# A nanobody against bacterial ribosomal protein bS20

A lone aspartate stands among the lysines and nonpolar side chains of the helical site examined here. The target is the bacterial small ribosomal subunit protein bS20, and the binder is a 114-residue nanobody.

Target sequence: MANTKTAKKQILVSRRNQERNVHFKTMLKTSIKKARTAMAGEDKEAAKAALDAAVKRIYKSATKRLIKKQNASRKVSRLMLAFNRQFGEKAEA

Starting nanobody: QVQLVESGGGLVQVGGSLRLSCVVSGSIFGPLLIGWYRQAPGKRREMVADIMLFGTTSYAGSVKGRFTISRDNAKKTSYLQMNNVKPEDTGVYYCRLLNPDQYWGQGTQVTVSS

Here is the predicted structure of the unmutated complex.
Amino acid sequence: MANTKTAKKQILVSRRNQERNVHFKTMLKTSIKKARTAMAGEDKEAAKAALDAAVKRIYKSATKRLIKKQNASRKVSRLMLAFNRQFGEKAEA
Amino acid sequence: QVQLVESGGGLVQVGGSLRLSCVVSGSIFGPLLIGWYRQAPGKRREMVADIMLFGTTSYAGSVKGRFTISRDNAKKTSYLQMNNVKPEDTGVYYCRLLNPDQYWGQGTQVTVSS
Repeated sequence: MANTKTAKKQILVSRRNQERNVHFKTMLKTSIKKARTAMAGEDKEAAKAALDAAVKRIYKSATKRLIKKQNASRKVSRLMLAFNRQFGEKAEA
Repeated sequence: QVQLVESGGGLVQVGGSLRLSCVVSGSIFGPLLIGWYRQAPGKRREMVADIMLFGTTSYAGSVKGRFTISRDNAKKTSYLQMNNVKPEDTGVYYCRLLNPDQYWGQGTQVTVSS
């Protein structure tokens, strides 16, 4: 009988946690998409700001264990490579 | 292994200035992202400032306008310029890497005297 009230509380807590995690994962996907969109554009300073925001979100997500540390490192490395391909590989000699 | 060493702490008068340094040694994965934190006696460690890959900064409201974080990537060093210091700024100041591994320095004491 006491287990029924505890079970109902556990279900509510679990549902709240799941909804919060989905929200954070959506924010992570959105931040990465904004960074990739900005890197496809011409405004290097906007791309820098978007990349900084995405990297911060990626590392925070790994700290919250929404993604694994190695996954976070890979995401950051790929974004930095994409930035360098767009803005750092131009010949200016 | 990664090590962070803070320096530059000491005694400073109210309204004065002090510059802290954080030198990072060893190999890290990814960019060098630095945050500064502080802990006053009997209080929780709190964020002071951080600096991201391209120089985007964030500050705690209590230090905004008075403290400035900066970084020299070639020297793998972050600086925290503390201006117009107040008694509330007294505490041990720590730097850390913002990556998930959470490497911390050992801290440097800042004491603001009236």

Every structure and verdict here comes from computed interface quality, and none has been checked by experiment. Numbering is sequential along each chain and follows no antibody scheme. Substitutions are always in the binder, and each mutant is compared with the parent, the best design so far.

At the start, the binder's CDR2 wraps around that aspartate, target Asp52. CDR1 touches target Tyr59, Val76 and Met80, while CDR3 reaches target Tyr59, Ala62 and Lys69.

## 1. F54E and P100I

In CDR2, binder Phe54 lies against target Lys48, Leu51, Asp52 and Phe83, its backbone hydrogen-bonded to Asp52. In CDR3, binder Pro100 contacts target Tyr59, Ala62 and Lys69. The mutant is far inferior by the score and has no reliable pose. Glutamate probably suits neither the nonpolar patch nor the neighbouring acid, although the proline substitution may contribute.

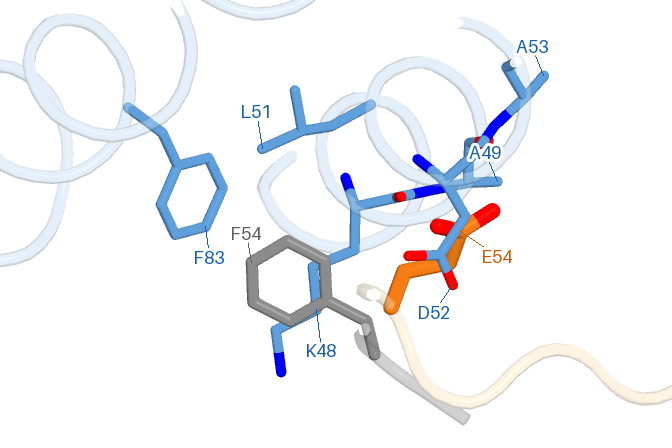
F54E on the parent's pose near target Leu51, Asp52 and Phe83, with the old side chain gray, the new one orange and target residues blue. Each close-up shows one of several predicted models, with close polar atoms joined by dashes; the discussion ignores those that don't recur across predictions.

## 2. D50P and D101F

Binder Asp50 in CDR2 and Asp101 in CDR3 form salt bridges with target Lys56 and Lys69, respectively. Replacing both is inferior by the score. Phe101 rests against Lys69, Pro50 makes no lasting contact, and the backbones of binder Phe54 and Thr56 lose their hydrogen bonds to target Asp52. Proline may distort CDR2, but that cannot be separated from the lost charges.

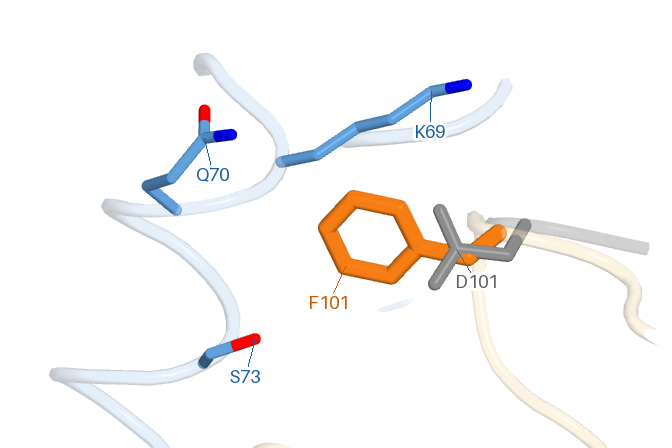
D101F with target Lys69, Gln70 and Ser73.

## 3. F54S and P100D

Serine replaces the binder ring beside target Leu51 and Phe83, and aspartate replaces the proline against target Tyr59, Ala62 and Lys69. By the score this is far inferior, with no dependable placement. Both substitutions trade nonpolar surface for small polar groups, so either could be responsible.

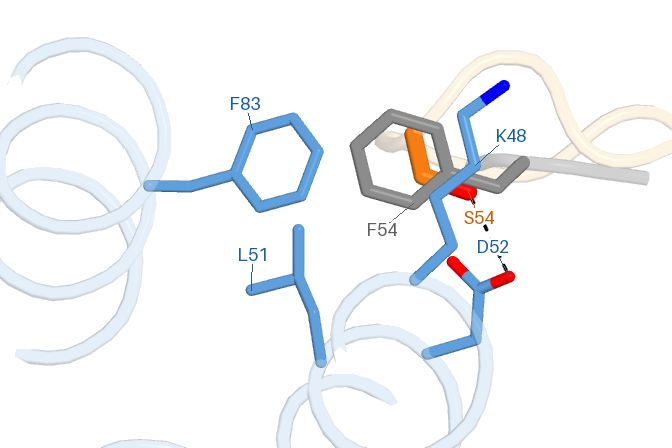
F54S with target Lys48, Leu51, Asp52 and Phe83.

## 4. N99L and P100G

Binder Asn99 in CDR3 touches only target Tyr59, while Pro100 spans target Tyr59, Ala62 and Lys69. This mutant is superior by the score and becomes the parent.

Leu99 covers target Tyr59, Ala72 and Ser73, and Gly100 only grazes Lys69. The binder repositions: its Leu33 moves from target Tyr59 to Val55, its Leu53 also reaches Val55, and its Gly55 adds a backbone hydrogen bond to target Asp52. The salt bridge from binder Asp50 to target Lys56 disappears. Leucine plausibly fits this largely nonpolar surface better while glycine frees the loop, but the credit belongs to the pair.

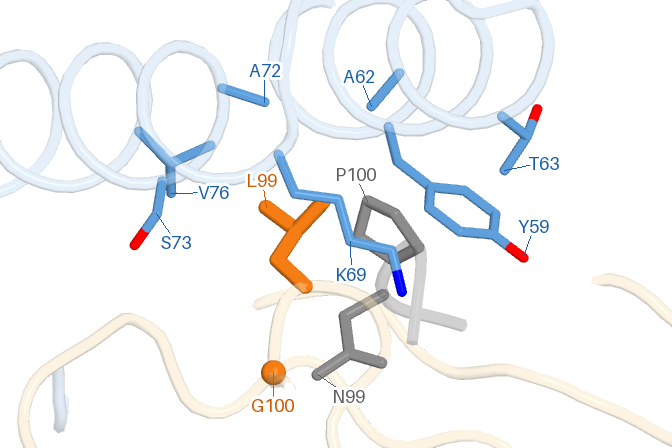
N99L and P100G with target Tyr59, Ala62, Lys69, Ala72 and Ser73.

## 5. L98I

Binder Leu98 in CDR3 leans on target Tyr59. Its isomer proves far inferior by the score, and the binder cannot be placed with confidence. Isoleucine branches closer to the backbone, which may disturb the loop or its fit against the ring.

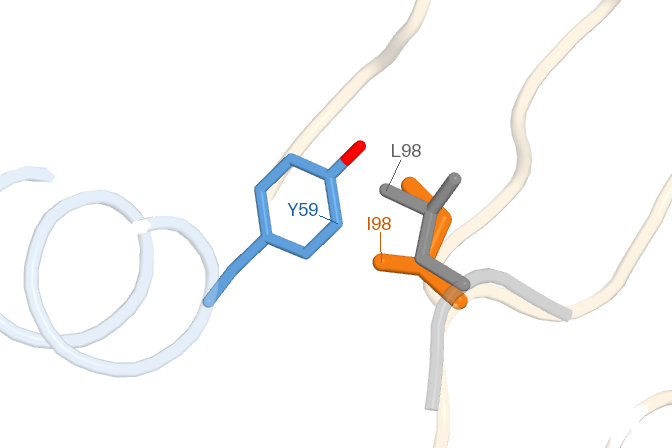
L98I beside target Tyr59, on the parent's pose.

## 6. L99N and D101S

Binder Leu99, against target Tyr59, Ala72 and Ser73, reverts to asparagine, and Asp101, now at the fringe of target Lys69, becomes serine. The score rates the mutant far inferior. Both new residues merely brush the target. The pose moves, restoring the salt bridge to target Lys56 but costing binder Leu98 and Gly55 their contacts. Losing the leucine is the likelier cause, since Asp101 touched so little.

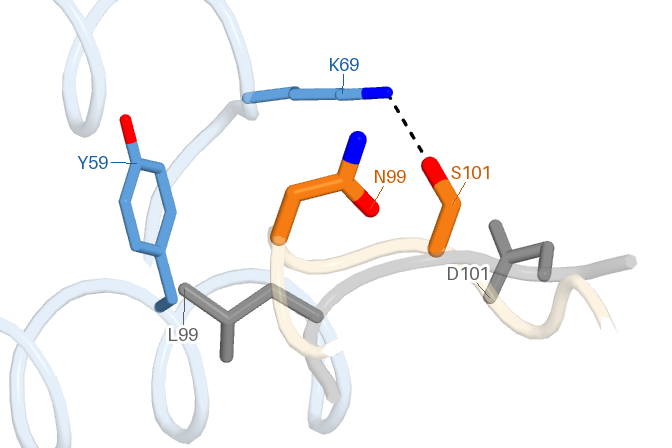
L99N and D101S with target Tyr59 and Lys69, the parent laid onto the mutant's pose.

## 7. G30N

Binder Gly30 in CDR1 skims target Ser77 and Ala93. Asparagine here is far inferior by the score and leaves the pose uncertain. The loop may lack room for an amide side chain.

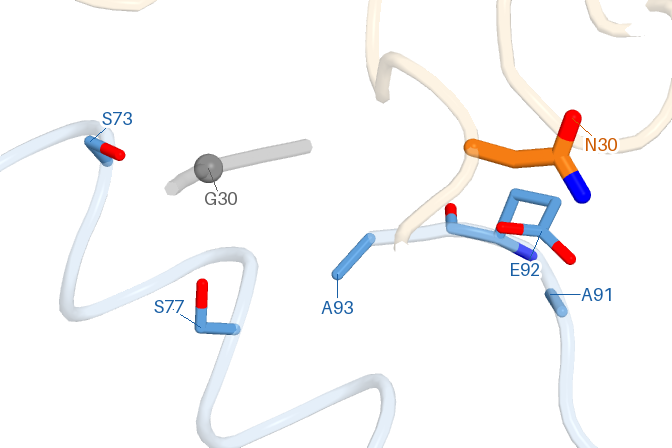
G30N on the parent's pose near target Ser73, Ser77 and Ala93.

## 8. L53F

Binder Leu53 in CDR2 nestles among target Leu51, Val55 and Met80, with a backbone hydrogen bond to Asp52. The score puts phenylalanine far below it. The ring keeps only Met80, and in the shifted pose binder Gly55 loses its bond to target Asp52 and binder Leu99 leaves target Ser73. The recess appears too tight for a ring.

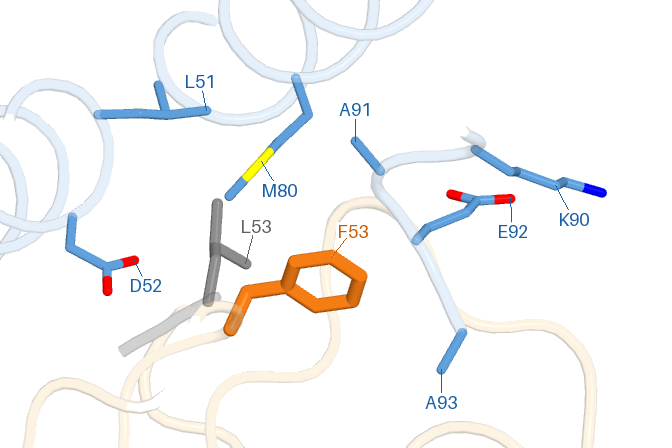
L53F with target Leu51, Asp52 and Met80.

## 9. L99M

Methionine replaces binder Leu99 over target Tyr59, Ala72 and Ser73. The result is far inferior by the score, without a trustworthy pose. Nonpolar character alone seems insufficient, and leucine's compact, branched shape probably matters.

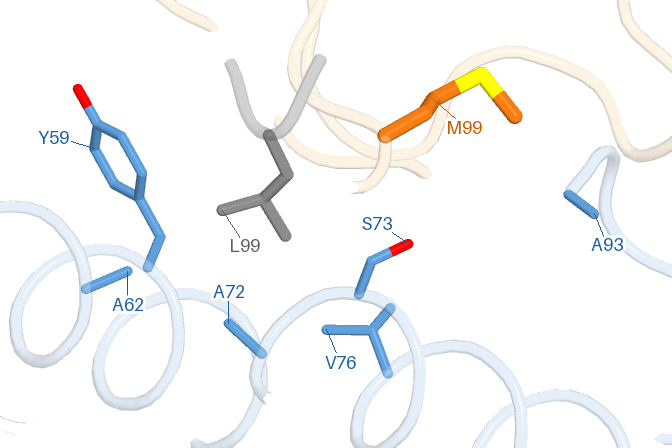
L99M on the parent's pose near target Tyr59, Ala72, Ser73 and Val76.

## 10. G30A

Binder Gly30, in faint contact with target Ser77 and Ala93, gains a methyl group. By the score the mutant is superior, and it becomes the parent, carrying Leu99 and Gly100 forward. Ala30 only brushes target Met80, so contacts hardly explain the gain. Alanine may steady CDR1 while staying small enough to fit.

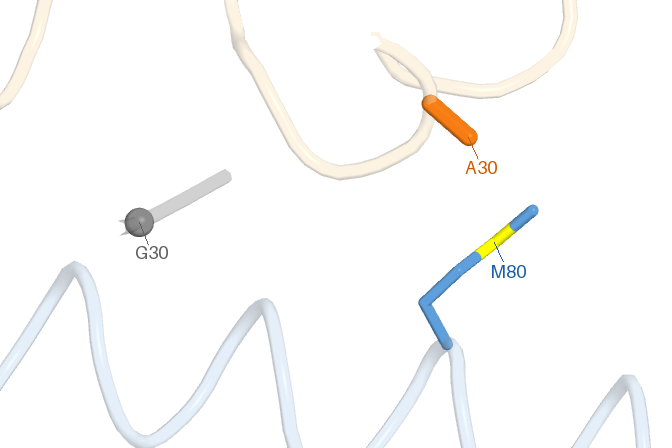
G30A near target Met80, the parent laid onto the mutant's pose.

## 11. R96T and L98V

Binder Arg96 in CDR3 sits near the like charge of target Lys69, and binder Leu98 rests on target Tyr59. The double substitution is far inferior by the score, and no convincing pose emerges. Any relief of repulsion seems outweighed by poorer packing or an altered loop.

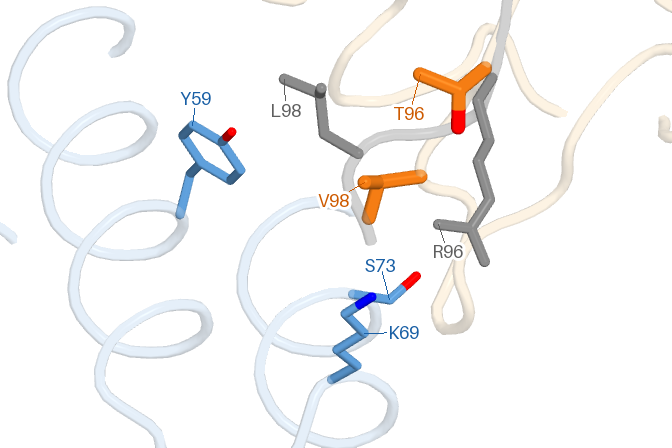
R96T and L98V on the parent's pose with target Tyr59, Lys69 and Ser73.

## 12. L33I and R96E

Binder Leu33 in CDR1 contacts target Val55 and Val76, while Arg96, near target Lys69, has its charge reversed. Together they are far inferior by the score. Ile33 meets target Val55, Lys56 and Tyr59, but Glu96 finds no stable partner. As the pose shifts, binder Asp50 and Asp101 regain their salt bridges, while binder Met52 leaves target Val55 and binder Leu53 leaves target Leu51. The bridges apparently cannot offset the disturbed packing.

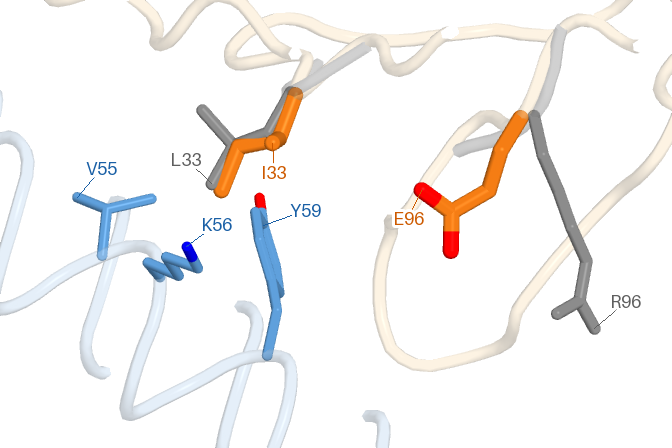
L33I and R96E with target Val55, Lys56 and Tyr59, the parent laid onto the mutant's pose.

## 13. R96L

Binder Arg96 alone changes, removing the positive charge near target Lys69. The score finds this far inferior, and the placement becomes unreliable. The contacts do not explain why, though arginine may support the nanobody's own loop structure.

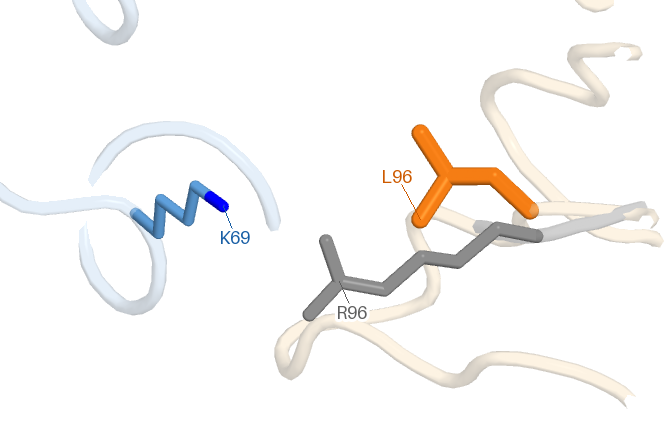
R96L near target Lys69, on the parent's pose.

## 14. F54T and S58W

Binder Phe54 now reaches target Met80 as well as Lys48, Leu51, Asp52 and Phe83. Binder Ser58, also in CDR2, grazes target Lys56. This pair is far inferior by the score and yields no credible pose. Threonine probably cannot cover the ring's broad patch, though tryptophan may also crowd the interface.

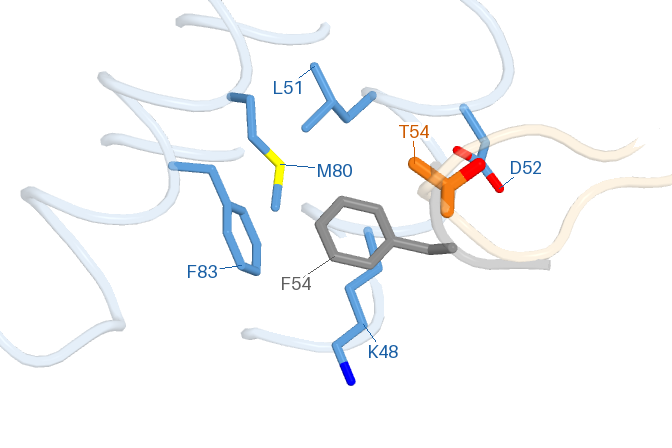
F54T on the parent's pose with target Lys48, Leu51, Asp52, Met80 and Phe83.

## 15. S58E and L98I

Glutamate replaces binder Ser58 at the edge of target Lys56, and isoleucine replaces binder Leu98 on target Tyr59. By the score, the combination is far inferior. Glu58 forms a salt bridge with Lys56 and Ile98 still meets Tyr59, but the pose slides. Binder Pro31, Leu33 and Leu53 lose target Ser77, Val76 and Leu51, respectively. Isoleucine is the likelier cause, given its earlier result alone.

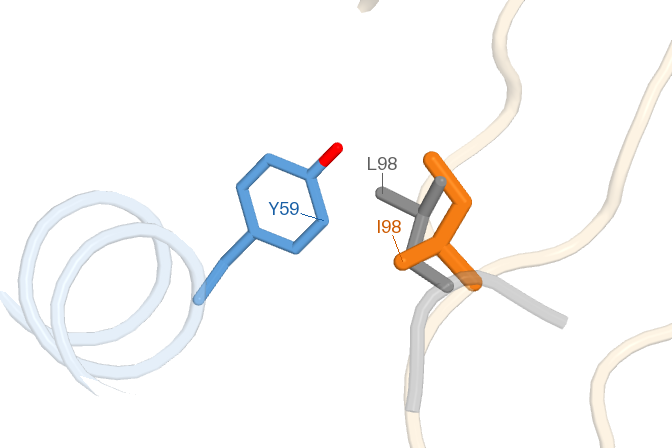
L98I beside target Tyr59.

## 16. L98V

Valine shortens the binder side chain resting on target Tyr59. Even alone, it is far inferior by the score, with no well-defined pose. Like isoleucine, it branches next to the backbone, a shape this position seems to tolerate poorly.

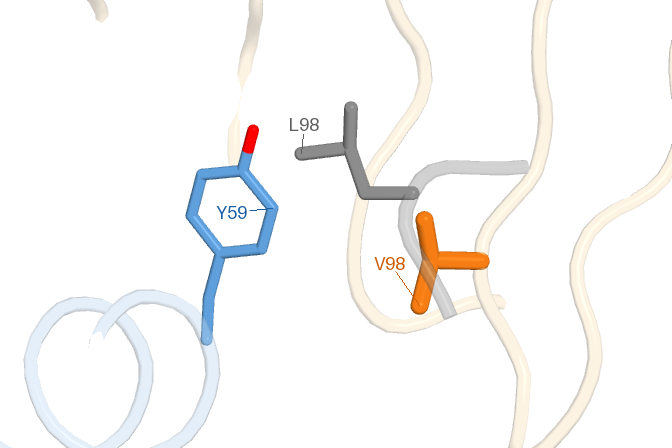
L98V beside target Tyr59, on the parent's pose.

## 17. L53Y

In this parent, binder Leu53 touches target Leu51, Val55, Val76 and Met80, and its backbone bonds to Asp52. Tyrosine comes out far inferior by the score and cannot be placed reliably. It likely shares phenylalanine's excess bulk, and adds a hydroxyl to a nonpolar recess.

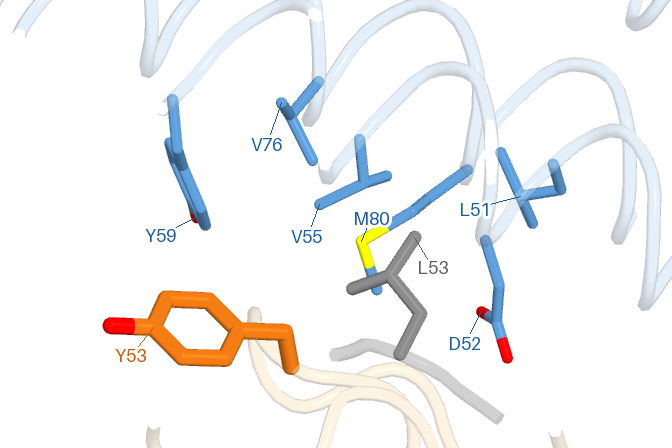
L53Y among target Leu51, Asp52, Val55, Val76 and Met80.

## 18. A30L

Binder Ala30, lightly touching target Met80, grows to leucine. The mutant is far inferior by the score and its pose is doubtful. Taken with the asparagine result, this suggests a size limit regardless of polarity.

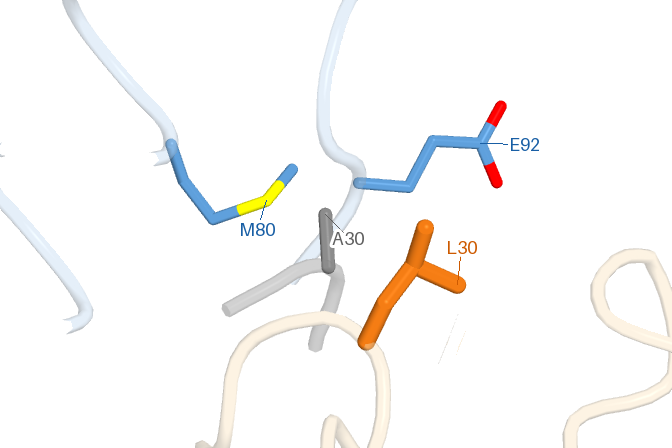
A30L near target Met80 and Glu92.

## 19. G55N and S58K

Binder Gly55 makes a backbone hydrogen bond to target Asp52, and binder Ser58 skims target Lys56. The score marks this mutant as far inferior. Neither new residue holds a contact, and in the altered pose binder Leu33 loses target Val55 and Val76, though binder Pro31 gains Val76 and Ala93. The CDR2 turn may need glycine, or the new lysine may repel Lys56.

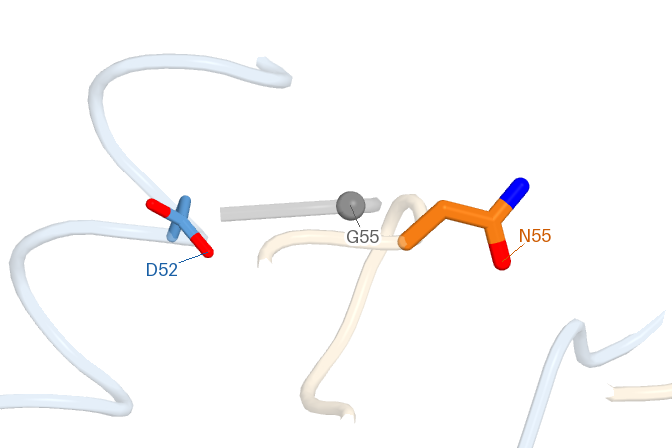
G55N near target Asp52.

## The best design

Mutant 10 is the best overall, combining G30A, N99L and P100G. It is far superior to the start by the score, and its interface is predicted with confidence.

Final nanobody: QVQLVESGGGLVQVGGSLRLSCVVSGSIFAPLLIGWYRQAPGKRREMVADIMLFGTTSYAGSVKGRFTISRDNAKKTSYLQMNNVKPEDTGVYYCRLLLGDQYWGQGTQVTVSS

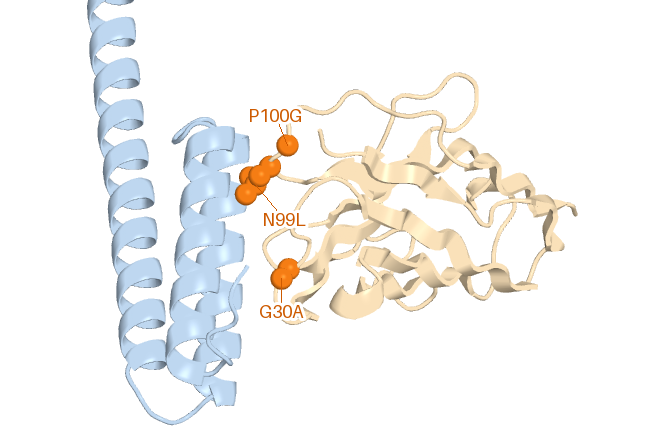
The final complex, with the target pale blue, the binder pale orange and the substituted side chains as orange spheres.

## What this target wants

The predictions favor a CDR2 that surrounds target Asp52 with hydrogen bonds, from the backbone of binder residues 53 to 56 and the Thr56 side chain. Around that anchor they favor closely fitted nonpolar groups. Binder Leu53 fills the recess of target Leu51, Val55, Val76 and Met80, and binder Phe54 covers the patch extending to target Phe83, although it was never replaced alone. Binder Pro31, Leu33 and Met52 complete this packing.

At target Tyr59, the models prefer leucine at both binder positions 98 and 99, followed by Gly100. They also prefer a small alanine at binder position 30, and Arg96 despite its like-charged neighbour.

The binder substitutions to avoid, on these predictions, are aromatic rings at 53, isoleucine or valine at 98, methionine at 99 and side chains larger than alanine at 30. Salt bridges to target Lys56 and Lys69 appear dispensable, and no mutant that gains one at the expense of nonpolar packing improves on its parent.